Shaping a nanobody against a BrnT family toxin

The surface our nanobody covered on its target, a BrnT family toxin, brought together a loop near the N terminus, one face of a helix and nearby strands. It offered exposed hydrophobic side chains, with glutamates and free backbone groups around them. No assay stood behind what follows: both the structures and the outcomes were computed.

The target sequence was: MVLGDDLINIQGFEWDKGNLEHIEKHSVDYRECEEIFLNEPLLLSEDEAHSKIERRFQALGVTNERRLIFLAFTIRKNKIRVVSARDQNRKERKELQQGGGENYE

The starting nanobody was: EVQLVESGGGLVQPGGSLRLSCAASGRTSGIFVMGWFRQAPGKGRELVASIMTNSATTYYPDSVEGRFTISRDNAKRMVYLQMNSLRAEDTAVYYCAAKGFSREDLQYAYWGQGTQVTVSS

Here is the predicted structure of the unmutated complex.
Amino acid sequence: MVLGDDLINIQGFEWDKGNLEHIEKHSVDYRECEEIFLNEPLLLSEDEAHSKIERRFQALGVTNERRLIFLAFTIRKNKIRVVSARDQNRKERKELQQGGGENYE
Amino acid sequence: EVQLVESGGGLVQPGGSLRLSCAASGRTSGIFVMGWFRQAPGKGRELVASIMTNSATTYYPDSVEGRFTISRDNAKRMVYLQMNSLRAEDTAVYYCAAKGFSREDLQYAYWGQGTQVTVSS
Repeated sequence: MVLGDDLINIQGFEWDKGNLEHIEKHSVDYRECEEIFLNEPLLLSEDEAHSKIERRFQALGVTNERRLIFLAFTIRKNKIRVVSARDQNRKERKELQQGGGENYE
Repeated sequence: EVQLVESGGGLVQPGGSLRLSCAASGRTSGIFVMGWFRQAPGKGRELVASIMTNSATTYYPDSVEGRFTISRDNAKRMVYLQMNSLRAEDTAVYYCAAKGFSREDLQYAYWGQGTQVTVSS
């Protein structure tokens, strides 16, 4: 039974020198990471293997310029902290195509 | 529970402007993306603008980019859609929608009742 908004409080993104430098290794700009949450399709999953101490999530999404991104992130102090970002591989692109659409009634 | 109420729709001539408003109430702390959708008769809903609640990041499809501007006032729990240079094909019911983050669900889960925009000469 869902009694209301069982939402995780998200107040934005946490960017610092560490994670900015990390995503630059794959030529990903921080704005591209934020864009995938505004675009469709978007496929989200929780990484159960890494969520035992700090919740870890994975997303497959699309930037404003239509770049297909894999994103790994945690939620820390109500902010999304990107851990890794890179282009999607062939398996991930197929997964997004099959499961990434949203149904709006 | 999140409730969304749109206002500002109406009849406008081609080339004209309208400003839509969306008032959000309830437990809004978990909402991190707000969007405007439209639905023309016989068509599916189409996203026309989205904005993060705590970032300047926005999205517009090509069909409205340069003509529509989404903005927000977090203190008032308001989201706005400024529509300029309106065309007949912009005629639709416009819906405010909110995207929240629950365990494994990142979709627009909350919707207003819609406000009609009609562009007619």

We counted residues sequentially along each chain, not by an antibody scheme. At the start, the binder's F32 in CDR1 lay against target I10 and F37. CDR2 met the helix around target E34 and L38, while F101 in CDR3 reached target I8, I10 and L44. Each mutant was made from the best design so far and compared with it.

We began with G to S at position 30 and T to H at position 57, a pair predicted to be neutral. In CDR1, the serine settled against target L7, which glycine had only grazed. In CDR2, histidine kept the threonine's contact with target L38 but gave up its hydrogen bond to E34. Binder S55 also let go of E34, while binder K99 gained a salt bridge to target E40, perhaps compensating. We stayed with the starting design.

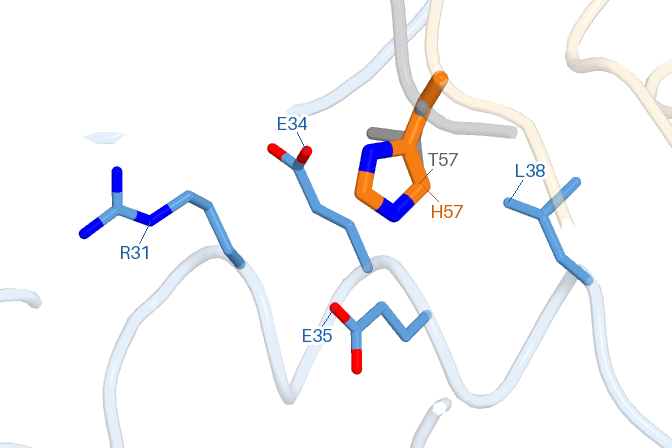
T to H at position 57, with the old side chain gray, the new one orange, and target R31, E34, E35 and L38 blue. The close-ups each come from a single predicted structure, whose polar contacts are dashed; a bond that most other predictions lack is treated as absent in the text.

Next came F to Y at position 32 with Y to W at position 108, and computed binding went down. Binder F32 had rested on target I10 and F37, and Y108, in CDR3, on target Y104. A hydroxyl may have been unwelcome in that hydrophobic patch, but the mutant could not be placed reliably, and either mutation could have been responsible.

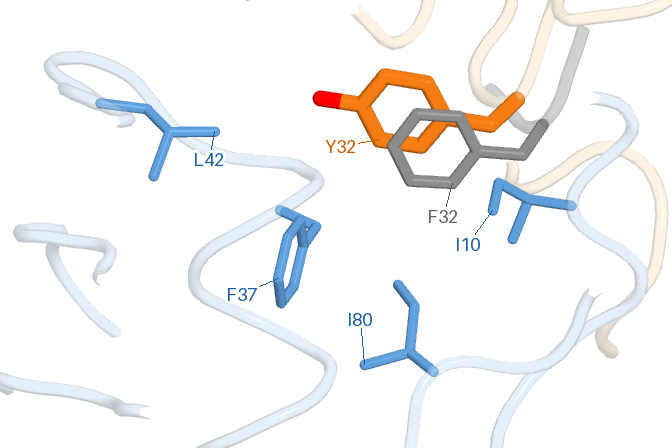
F to Y at position 32, beside target I10, F37, L42 and I80.

Y to L at position 59 with Y to R at position 108 was predicted to be deleterious. The CDR2 tyrosine had covered target L38 and N39, so both mutations removed rings that touched the target. With the new binding arrangement uncertain, lost packing was only a possible explanation.

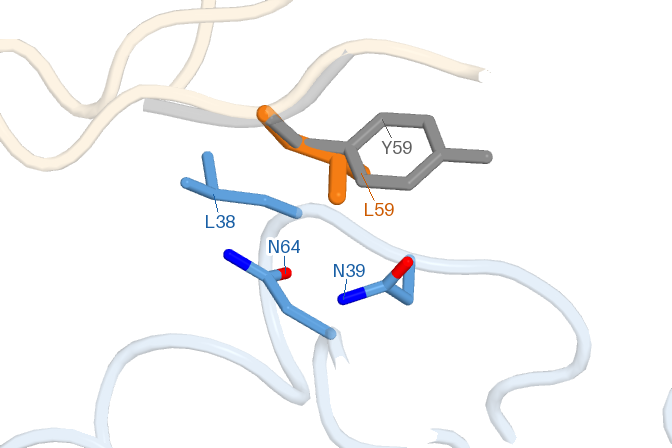
Y to L at position 59, overlaid on the earlier pose, near target L38, N39 and N64.

With G to I at position 30 and S to V at position 50, computed binding fell sharply, and no dependable pose emerged. The glycine had skimmed target L7 through I10, where a branched side chain might have strained CDR1. In CDR2, S50 had hydrogen-bonded to the backbone of target L38, something a valine side chain could not do.

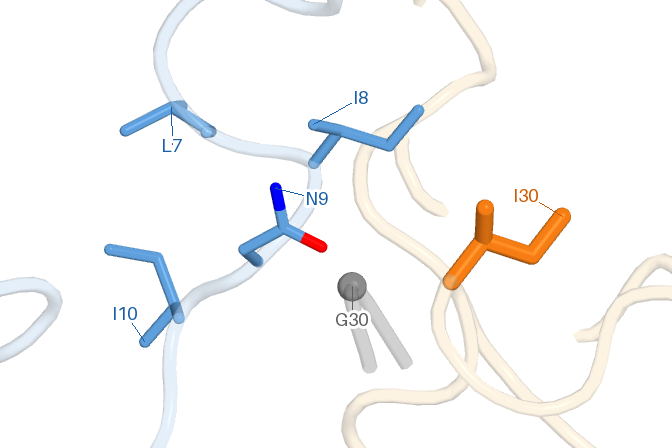
G to I at position 30, alongside target L7, I8, N9 and I10.

The CDR2 mutant carrying I to Y at position 51 and S to M at position 55 left computed binding about level. Either residue at 51 merely brushed target L38. Methionine traded the serine's hydrogen bond to target E34 for packing on G12 and F13. Binder T57 lost its hold on E34 too, but F32 reached target I80 and K99 paired with target E40. Gains and losses apparently balanced, and the mutant was not kept.

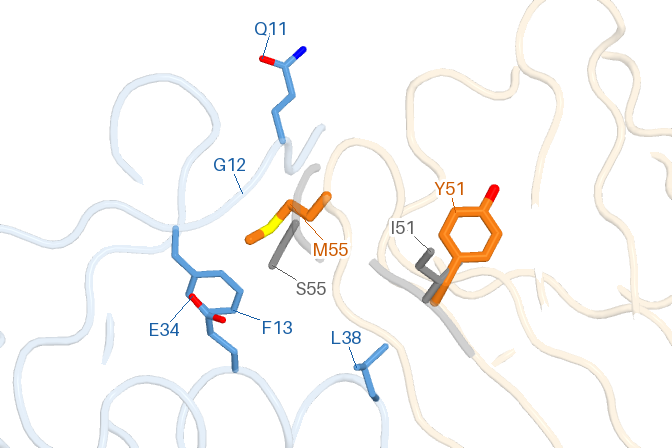
S to M at position 55 and I to Y at position 51, with target G12, F13, E34 and L38.

In CDR3, R to G at position 103 plus Y to I at position 110 was predicted to be deleterious. The arginine had sat near another positive charge, target R55, and the tyrosine had lightly touched target D5 and L7. Relieving repulsion might have been expected to help, so these contacts did not explain the result, and the mutant's own pose was unreliable.

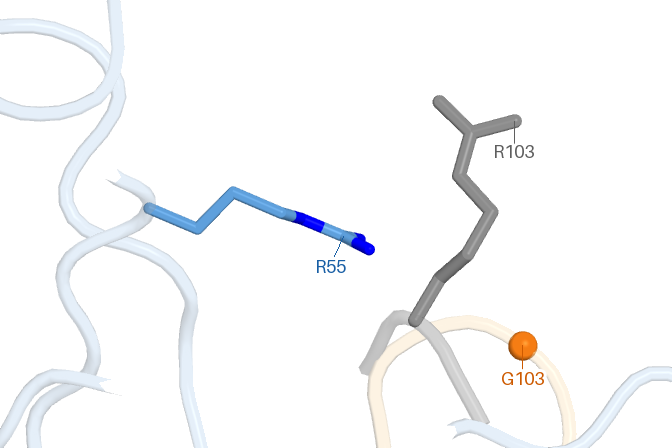
R to G at position 103, overlaid on the earlier pose, near target R55.

Then came S to T at position 102 and D to G at position 105, also in CDR3, and computed binding went up greatly. The faint contacts of position 102 moved from target D6 and L7 to L3 and G4. The aspartate had grazed target L44, whereas glycine made no lasting contact. The whole binder shifted, bringing its F32 onto target Q11, G12 and F13, while S50 and T57 loosened from target L38. Removing a charge near leucine, or freeing the loop, may have allowed this, though neither mutation was tested alone. Both were carried forward.

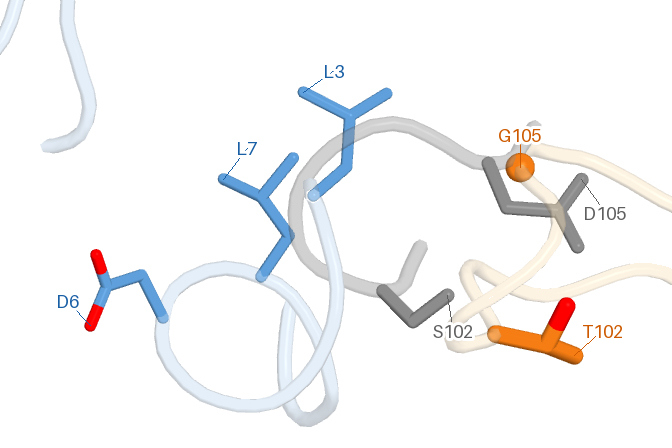
S to T at position 102 and D to G at position 105, with target L3, D6 and L7.

On that background, S to T at position 50 with Y to V at position 108 was predicted to be strongly deleterious, leaving the binder without a trustworthy placement. By then S50 had only grazed target L38, and Y108 had no steady partner. Direct contacts explained little; these residues might have supported the binder's own loops.

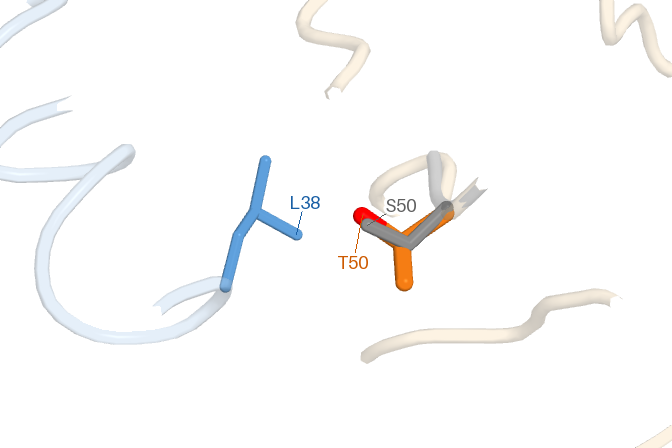
S to T at position 50, overlaid on the earlier pose, beside target L38.

S to Y at position 29 together with M to I at position 52 raised computed binding. In CDR1, tyrosine lay against target N9, which serine had scarcely reached. In CDR2, isoleucine retained the methionine's contacts with target F13 and L38 and added E34, plausibly fitting the helix more snugly. Elsewhere, binder R103 gained a backbone hydrogen bond with target L3. This became the best design so far.

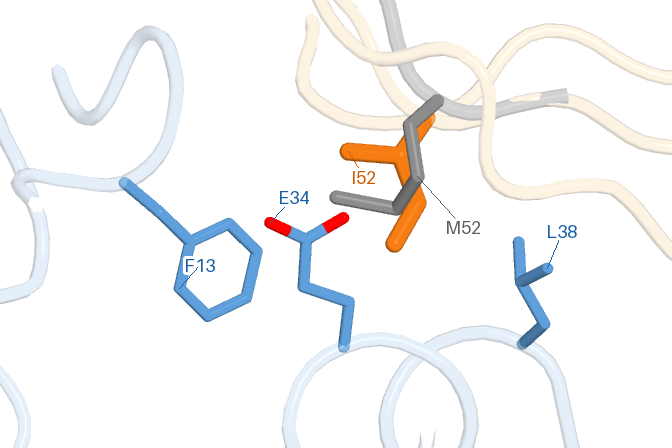
M to I at position 52, among target F13, E34 and L38.

For Y to R at position 29 with S to K at position 55, the prediction was strongly deleterious. Position 29 exchanged packing on target N9 for a backbone hydrogen bond to Q11. Lysine lost the serine's bond to target E34 and, despite its opposite charge, hardly touched that glutamate. Bonds from binder N54 to target Q11 and from R103 to target L3 also disappeared, suggesting a disturbance across the interface.

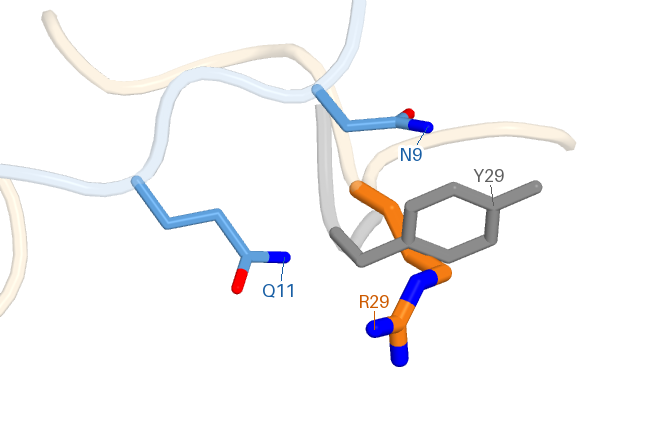
Y to R at position 29, near target N9 and Q11.

Next were T to S at position 102, a reversion, and G to Y at position 105. Computed binding went down. Both old residues had brushed target L3; now serine had no steady contact, and tyrosine only grazed target L42 and G99. The backbone bond between binder R103 and L3 was lost, perhaps because the bulky ring reshaped CDR3.

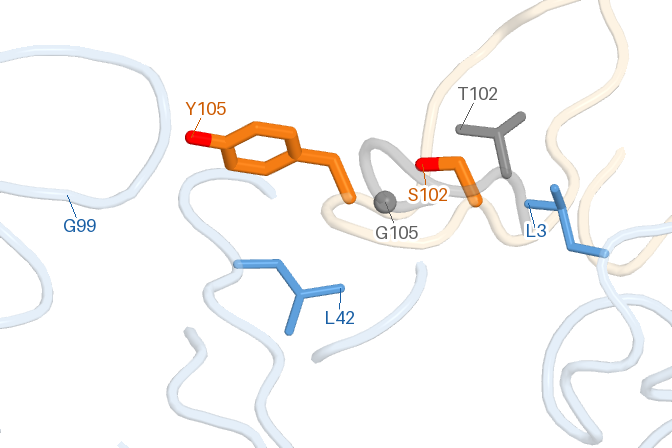
G to Y at position 105 and T to S at position 102, with target L3, L42 and G99.

F to G at position 101 with R to Y at position 103 was predicted to be deleterious. The phenylalanine had nestled among target L7, I10, F37 and L44, whereas glycine only skimmed L7 and I8. Tyrosine lacked the arginine's backbone bond to target L3, and binder L106 slid from target L42 to L44. Uncovering the hydrophobic patch seemed the likeliest cost.

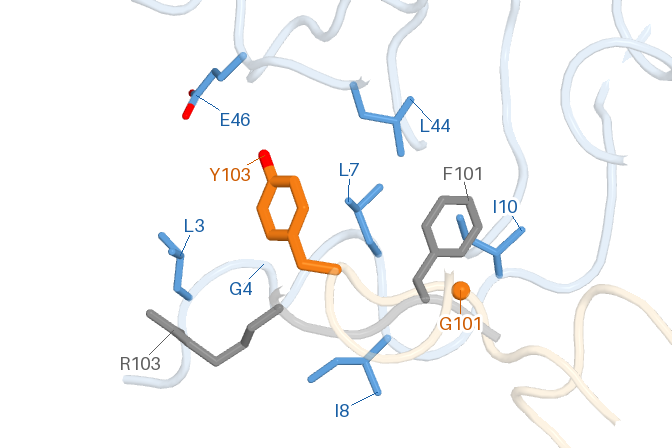
F to G at position 101 and R to Y at position 103, with target L3, L7, I8, I10 and L44.

After T to E at position 57 and T to I at position 102, computed binding dropped steeply. T57 had hydrogen-bonded to target E34 and leaned on E35, so a glutamate there would probably have met repulsion. T102 had only brushed target L3. The mutant gave no reliable pose to check that reasoning against.

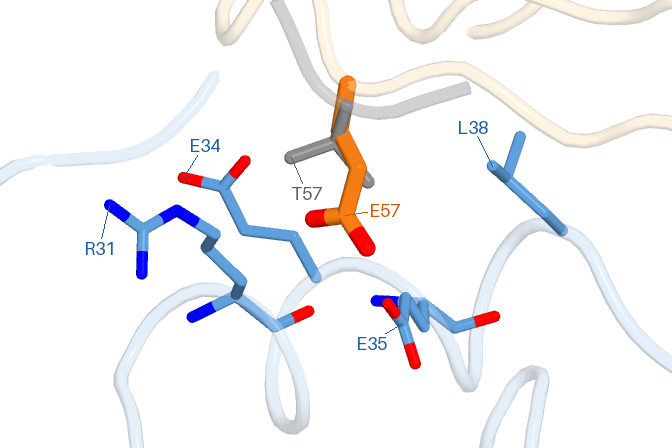
T to E at position 57, overlaid on the earlier pose, near target R31, E34, E35 and L38.

N to H at position 54 with F to W at position 101 was predicted to be neutral. In CDR2, histidine rested on target Q11 instead of bonding to its backbone. Tryptophan covered the same target L7, I10, F37 and L44 as phenylalanine, suggesting room for a larger ring. Binder R103 lost its bond to target L3 here too, so that loss alone could hardly explain the earlier declines. Neither mutation was kept.

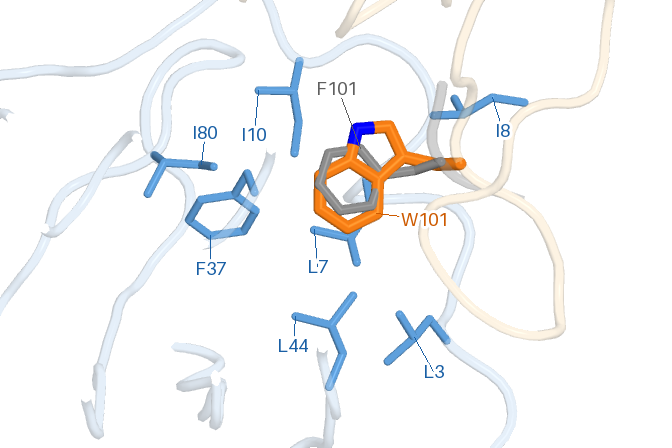
F to W at position 101, among target L7, I10, F37 and L44.

Y to L at position 29 and S to P at position 55 sent computed binding far down. Leucine met target Q11 rather than N9, and proline lay against target F13 and E34 without the serine's hydrogen bond. Methionine had been tolerated without that bond, so proline's rigid backbone, or the missing tyrosine, seemed a better explanation. In keeping with a rearranged CDR2, binder N54 switched its hydrogen bonding from target Q11 to F13.

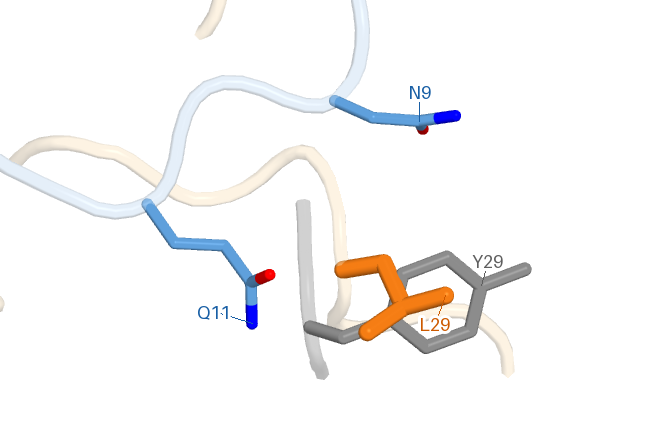
Y to L at position 29, beside target N9 and Q11.

V to A at position 33 with Y to K at position 59 was predicted to be beneficial. In CDR1, alanine gave up most of the valine's contact with target L38. Tyrosine had rested on target L38 and N64; lysine kept L38 and both packed against N39 and hydrogen-bonded to it, a job suited to a long chain with a polar tip. The backbones of binder T28 and I31 gained bonds to target Q11, and that of F101 to target I8, although binder N54 lost its bond to Q11. Both mutations entered the best design so far.

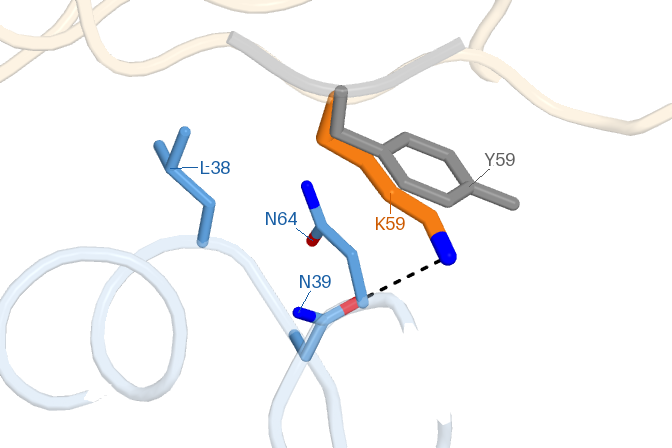
Y to K at position 59, with target L38, N39 and N64.

With K to Y at position 59 and L to I at position 106, computed binding went down. The restored tyrosine touched target L38, N39 and N64 but lacked the hydrogen bond to N39. In CDR3, isoleucine added target L42 and L44 to the leucine's contact with F37. Meanwhile, binder T28, Y29 and I31 lost their backbone bonds to target Q11. Extra packing apparently did not repay the lost hydrogen bonds.

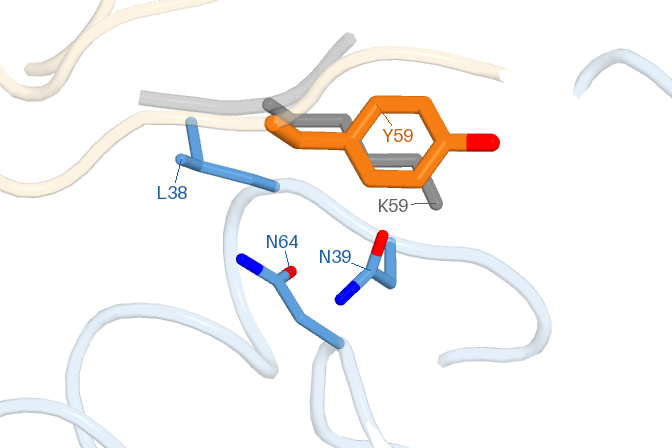
K to Y at position 59, with target L38, N39 and N64.

The best design overall therefore differed from the start by carrying Y29, A33, I52, K59, T102 and G105. Its predicted binding was far better, and its interface was modelled with confidence.

Its sequence was: EVQLVESGGGLVQPGGSLRLSCAASGRTYGIFAMGWFRQAPGKGRELVASIITNSATTKYPDSVEGRFTISRDNAKRMVYLQMNSLRAEDTAVYYCAAKGFTREGLQYAYWGQGTQVTVSS

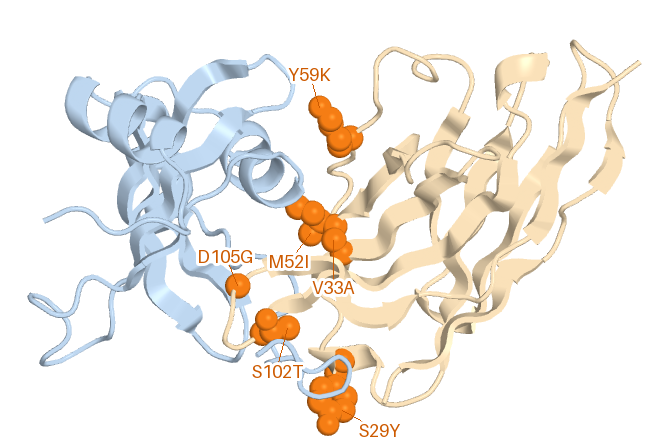
The whole final complex, with the target pale blue, the binder pale orange, and side chains that differ from the start as orange spheres.

So what did this target want from a binder? The predictions favored aromatic cover for its hydrophobic patch around I10 and F37, supplied by binder F32 and by phenylalanine or tryptophan at 101. Along the helix, they favored binder I52 against target L38, with lysine at 59 reaching target N39. Small hydroxyl residues at binder 55 and 57 suited target E34, although their hydrogen bonds could be traded away. In CDR1, the favored arrangement put Y29 on target N9 and offered backbone groups to target Q11, with alanine at 33. In CDR3, it paired T102 with G105.

The predictions argued against stripping the ring from binder 101, putting an acid at 57, placing lysine or proline at 55, or adding bulk at 105. Mutants that replaced Y29, S50 or Y108 also consistently fared worse. Because mutations always came in pairs, each of these preferences remained an inference about the position, rather than a separately tested effect.